The target is a dioxygenase ferredoxin protein from Nitrososphaerota.

Target sequence: MVAWSRVCMVDDVPEGGVAGFGDLLVSRIGGEVRVTARKCTHADADLSCGFAGPDGVRCPLHLSVFDTRDGRPLNPPATEPLRTYNVKIDGGGVYVEQ

Starting nanobody, numbered sequentially along the chain: QVQLQESGGGLVQAGGSLRLSCAASGSFSIILLMGWYRQAPGKEREFVAAISVGGNTGYADSVKGRFTISRDNAKNTVYLQMNSLKPEDTAVYYCAVSFLGYGSAAYWGQGTQVTVSS

The two are predicted to dock like this:
């Protein structure tokens, strides 16, 4: 049996932006809500403190950009993808499959 | 409680130079990332350059070798030295910053117009 955990409300995340909730990063880019790991895979920087844009989230420490749809780094120094999560939206809430 | 003040924009001929500044003021923690985005009419806002608190820099491919980003941590100010300007650099340039321990998106300035005539 799959468990769904509520992470936040959609409105807790600015459109075109990101926000951190525990160990998770929630993004609202291009009208899509995505959830990934919050820590950059290169040096564990907090991606909620990065810059969001159409290409993804830019890490604040060494500036790798991660595509929030699949977690892939688009440029070095990061080489490993972020963990991604299955998401559903229910009643304005953002849920992740654990 | 954060205000970002850009300055240094204006009109310049192609091949010329401008230096943009953005000072952060107000009540905030450590500034982790400072940077610049730009938006031309009818286009999406695009990344230009960023600099981390540790001094790491990143540039859009279209500006590499022409633009240099720097920061003065004592003044909470980021600079963009723009050399060899081209008409396609014409845009409103926006300062952006993010802070240690804040779990949300960057703060943005009001923008400064840069116009490069041919």
């Amino acid at each position: 049996m799959v468990a769904w955990s509520r992470v936040c409300m959609v409105d807790d995340v600015p459109e075109g932006g990101v926000a951190g909730f525990g160990d998770l990063l929630v993004s609202r880019i291009g009208g899509e809500v995505r959830v990934t790991a919050r820590k950059c895979t290169h040096a564990d920087a907090d991606l909620s403190c990065g810059f969001a844009g159409p290409d993804g989230v830019r890490c604040p420490l060494h500036l790798s950009v991660f595509d929030t749809r699949d977690g892939r780094p688009l440029n070095p120094p990061a080489t490993e993808p972020l963990r991604t999560y299955n998401v559903k939206i229910d009643g304005g809430g953002v849920y992740v499959e654990q | 409680q954060v205000q970002l003040q850009e300055s240094g924009g204006g009109l310049v001929q192609a091949g010329g130079s401008l230096r943009l500044s953005c000072a952060a003021s107000g009540s905030f923690s450590i500034i982790l990332l400072m940077g610049w985005y730009r938006q031309a009419p009818g286009k999406e806002r695009e990344f230009v350059a960023a600099i981390s608190v540790g001094g790491n820099t990143g540039y859009a491919d279209s500006v590499k070798g022409r633009f240099t980003i720097s920061r003065d941590n004592a003044k909470n100010t980021v600079y963009l030295q723009m050399n060899s300007l081209k008409p396609e650099d014409t845009a409103v340039y926006y300062c952006a910053v993010s802070f240690l321990g804040y779990g949300s998106a960057a703060y943005w300035g009001q923008g400064t117009q840069v116009t490069v005539s041919s």

Nothing here is measured; the structures and outcomes are all computed predictions.

The first trial is L33Y in the binder's CDR1, where leucine rests against target F51, P60 and L63. With L33Y, the binder is predicted to hold the target far more loosely. No reliable pose emerges, so it is only an inference that tyrosine is too bulky for this hydrophobic patch. The starting design remains the parent sequence, the best so far and the base for the next mutation.

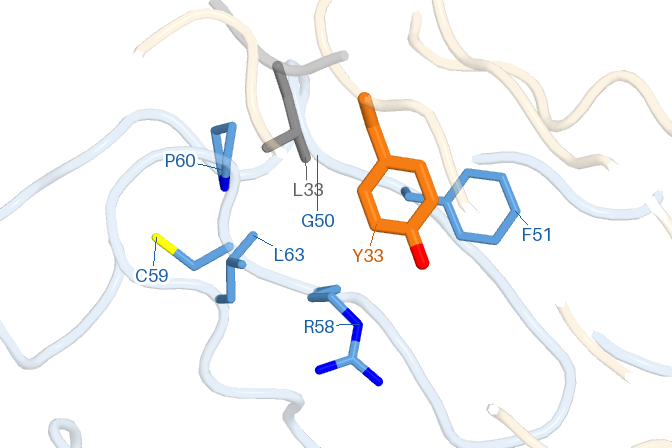
L33Y, with the old side chain gray, the new one orange, and target residues including F51, P60 and L63 blue. The close-ups each come from a single predicted structure, whose polar contacts are dashed; the text counts only contacts that most of the models share.

Next comes G58R+G103A. In CDR2, G58 grazes target L63, while G103 in CDR3 makes a backbone hydrogen bond with target G20. This variant is predicted to bind far worse and cannot be placed with confidence. Arginine might repel target R58, or alanine might strain the CDR3 backbone, but the trial cannot separate the two.

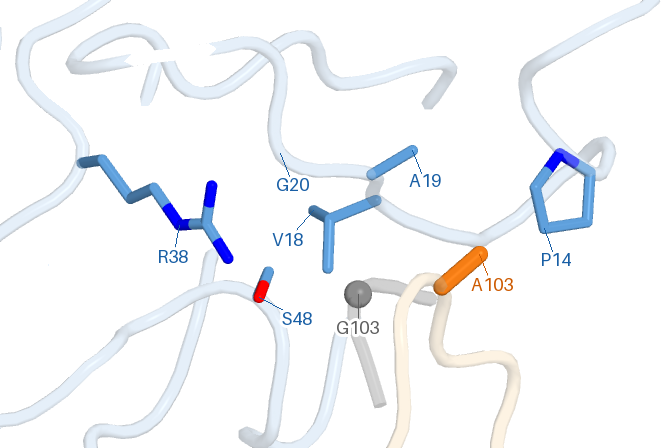
G103A with target V18, A19, G20 and S48.

A105F changes a CDR3 alanine whose backbone hydrogen bonds with that of target V18. It seems to diminish predicted affinity. The phenylalanine finds no lasting contact, which suggests that a large side chain keeps this stretch from lying against the target.

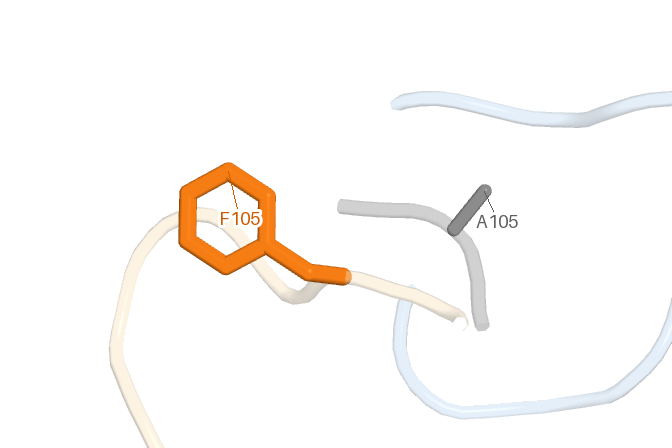
A105F, with the old binder laid onto the new pose.

N56D replaces a CDR2 asparagine that hydrogen bonds to the backbone of target L61. Placed in the parent sequence, it leaves predicted binding about where it was. Aspartate only brushes target L61, H62 and L63, so the original bond probably contributes little.

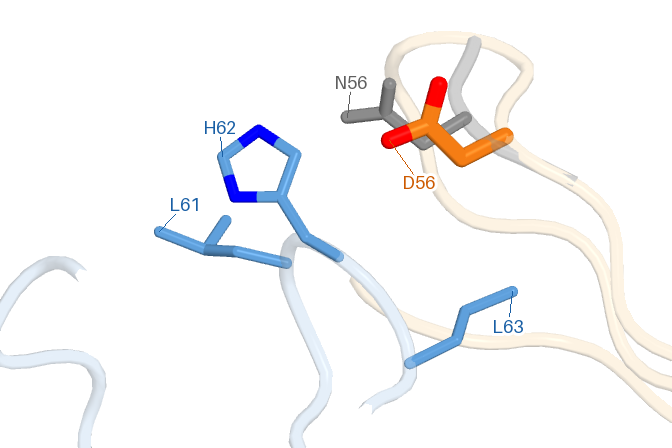
N56D with target L61, H62 and L63.

S104R alters a CDR3 serine in light contact with target V18, A19 and S48. The modelled binder holds the target much as the parent sequence does. Binder R104 makes a backbone hydrogen bond with target S48, but its charged side chain apparently finds no useful partner.

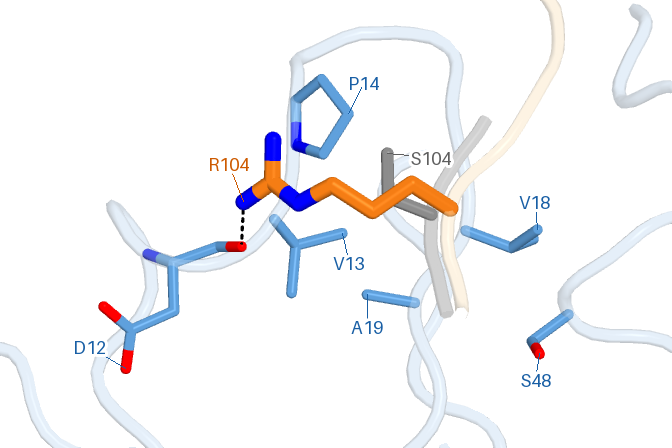
S104R with target D12, V18, A19 and S48.

Y102S removes a CDR3 ring that has no consistent contact with the target. The variant is expected to bind about equally well. Serine just reaches target S48 and C49, and neither side chain appears to matter much in this pose.

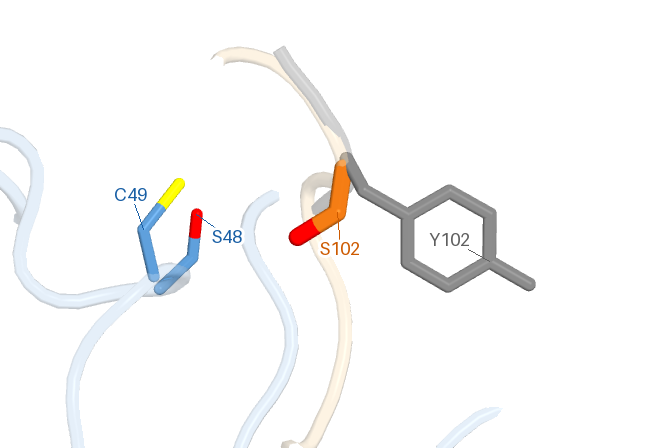
Y102S with target S48 and C49.

L32V shortens a CDR1 leucine that leans on target C49. It seems to leave computed affinity intact. Valine touches target C49 and P60, and binder A105 meets target P14. However, binder S52 loses its hydrogen bond to target L61 and binder S98 its packing against target C49, so gains and losses may cancel.

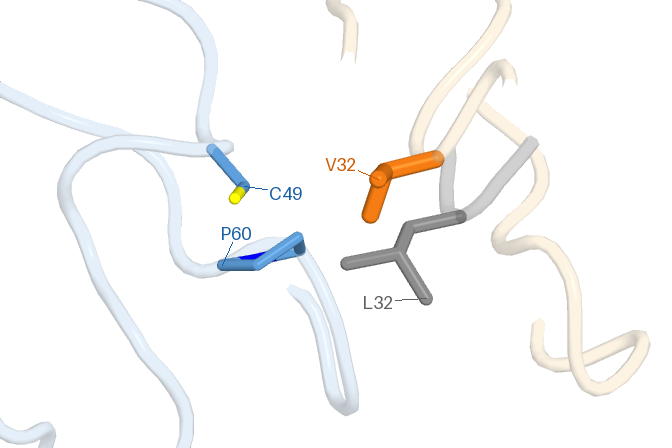
L32V with target C49 and P60.

N56T returns to the asparagine bonded to the backbone of target L61. In the parent sequence, it leaves modelled binding essentially unchanged. Threonine lies against target L63 instead, while binder A50 loses contact with target F51. Position 56 looks tolerant, and no mutation has yet been carried forward.

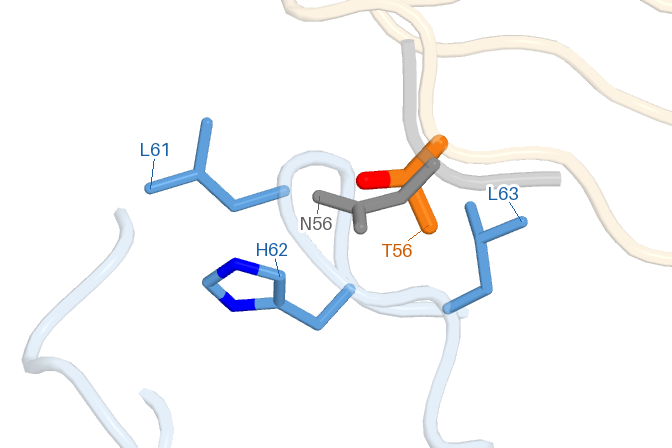
N56T with target L61, H62 and L63.

A105G strips the methyl group from the CDR3 residue paired with the backbone of target V18. With A105G, the binder is predicted to grip the target more tightly. Binder G105 and S104 now form backbone hydrogen bonds with target S48. Given the phenylalanine result, a small, flexible residue probably helps this loop settle against the target. A105G joins the parent sequence.

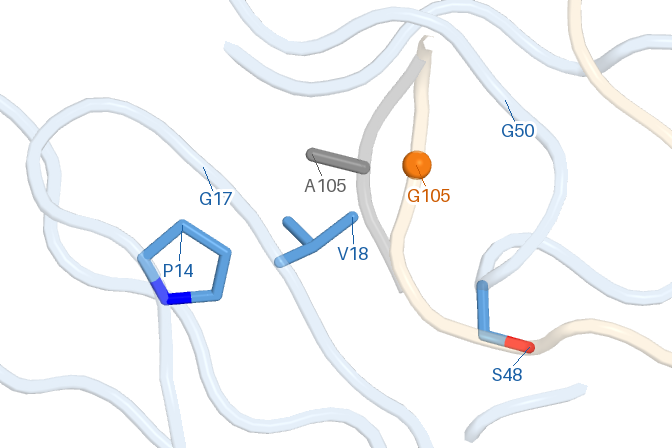
A105G with target V18, S48 and G50.

F99Q swaps a CDR3 phenylalanine that only skims target C49. The variant is predicted to bind worse. Glutamine skims the same residue, but binder S104 loses its backbone bond with target S48. Direct contacts at position 99 don't explain the drop; the ring may support the loop's shape, as its position beside the contacting residues would allow.

Correction on order: F99Q follows another trial on the same parent sequence, S52T. That CDR2 serine touches target L61 and hydrogen bonds to its backbone. S52T seems to leave predicted affinity intact. Threonine gives up the bond and contacts target L61 and L63, while binder E44 gains target P54 and binder A50 loses target F51. It looks like an even trade and is not kept.

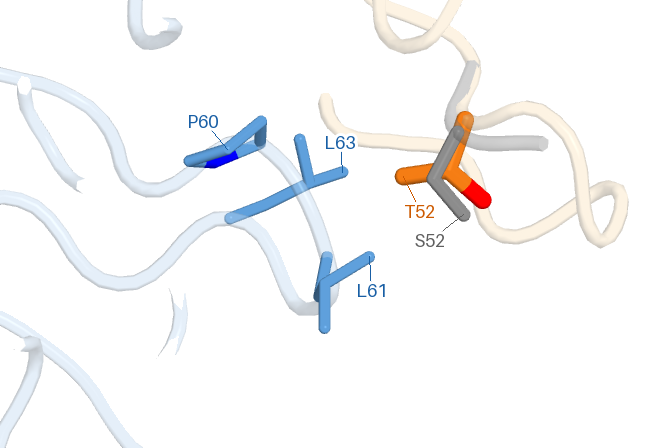
S52T with target P60, L61 and L63.

F99Q, with its weaker predicted binding, is not kept either, so the parent sequence still carries only A105G.

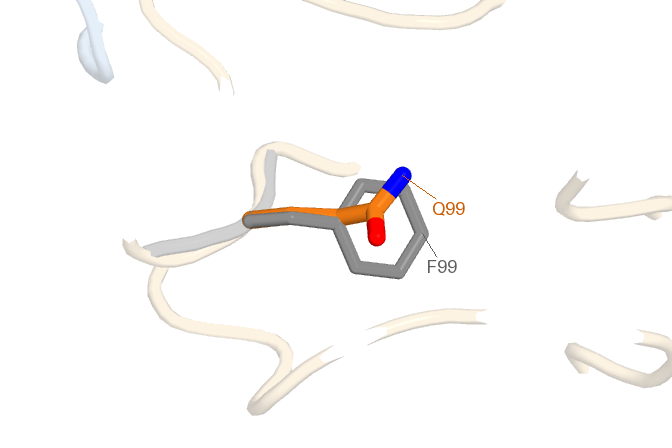
F99Q, with no target residue close enough to be drawn.

G58D adds an acidic side chain to the CDR2 glycine that grazes target L63. Placed in the parent sequence, it shifts predicted binding favorably. Binder D58 forms a salt bridge with target R58 and rests against target L63, though binder A50 leaves target F51. Charge pairing is the likely gain, which also fits the poor result for the variant carrying arginine here. G58D is carried forward.

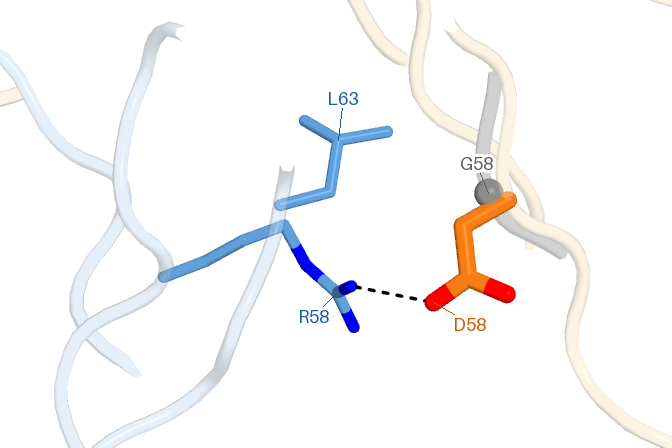
G58D with target R58 and L63.

S98Q lengthens a CDR3 serine that sits against target C49 and hydrogen bonds to its backbone. With S98Q, modelled binding is much looser. Glutamine bonds to the backbone of target S48 and G50 and contacts target C49 and F51, and binder L33 reaches target G50. Yet binder S104 and G105 lose their backbone bonds with target S48. The longer side chain may win its contacts by displacing the rest of the loop.

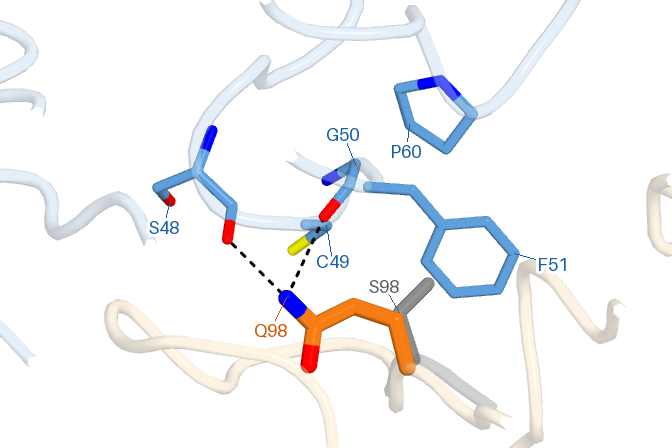
S98Q with target S48, C49, G50 and F51.

S52T+A106P changes the CDR2 serine bonded to target L61 and a CDR3 alanine lying against target F51. The variant is predicted to bind better and becomes the parent sequence. Binder T52 contacts target L63, and binder P106 stays on target F51. Binder L33, E44 and S104 gain contacts with target G50, P54 and A19, respectively.

The hydrogen bonds from binder N56 to target L61 and from binder S104 and G105 to target S48 disappear, so they seem dispensable here. S52T alone was neutral in an earlier parent sequence, which points to proline, perhaps through stiffening CDR3, although the mutations could also act together.

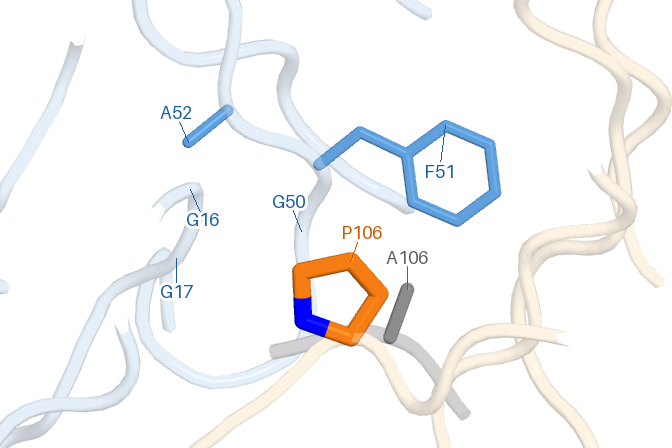
A106P with target G50, F51 and A52.

L33F puts a ring in place of the leucine now nestled against target G50, F51 and P60. It seems to diminish predicted affinity sharply. The pose shifts, with phenylalanine touching target F51, R58, P60 and L63, binder S98 reaching target F51, and binder Y102 reaching target G22 and R38. Meanwhile, binder L32, G103 and S104 lose their hold on target C49, G20 and A19, respectively. As with tyrosine, the ring is probably too large to fit without moving the binder.

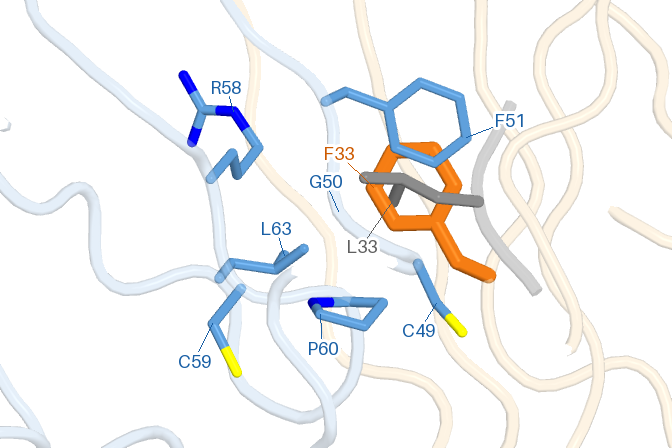
L33F with target F51, R58, P60 and L63.

P106F replaces the proline resting on target F51. In the parent sequence, it shifts predicted binding very unfavorably. Phenylalanine contacts target F51 and A52, but binder E44 comes off target P54 and binder S104 off target A19. Extra bulk, loss of proline's rigidity, or both may be responsible.

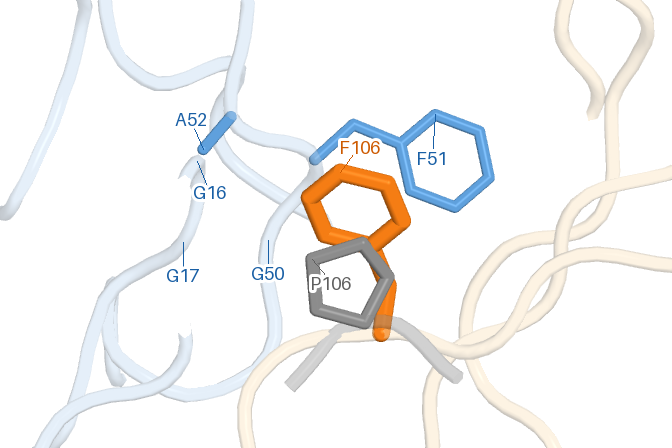
P106F with target G50, F51 and A52.

The best design overall is S52T+G58D+A105G+A106P, which has a confidently modelled interface and is predicted to bind far better than the start.

Final sequence: QVQLQESGGGLVQAGGSLRLSCAASGSFSIILLMGWYRQAPGKEREFVAAITVGGNTDYADSVKGRFTISRDNAKNTVYLQMNSLKPEDTAVYYCAVSFLGYGSGPYWGQGTQVTVSS

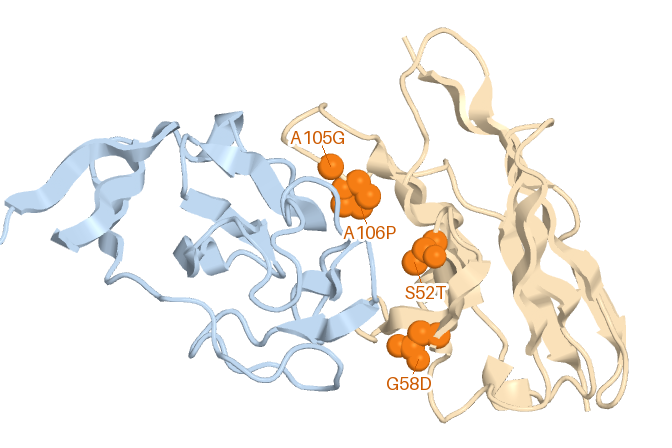
The final complex, with the target pale blue, the binder pale orange and the side chains that differ from the start as orange spheres.

For this target, the predictions favor compact hydrophobic packing around target F51, supplied by binder L33, A96 and P106 alongside framework Y37. Leucine or valine at binder position 32 covers target C49 and P60, and the small S98 bonds to the backbone of target C49. They also favor aspartate at binder position 58 to pair with target R58, which framework F47 flanks. CDR3 does best lying close to the target, with G103 and G105 making backbone bonds to target G20 and V18, and with phenylalanine retained at 99. Binder positions 52, 56, 102 and 104 tolerate the substitutions tried. The predictions argue against aromatic rings at binder positions 33, 105 and 106 and against glutamine at 98, even where the larger side chain adds contacts of its own.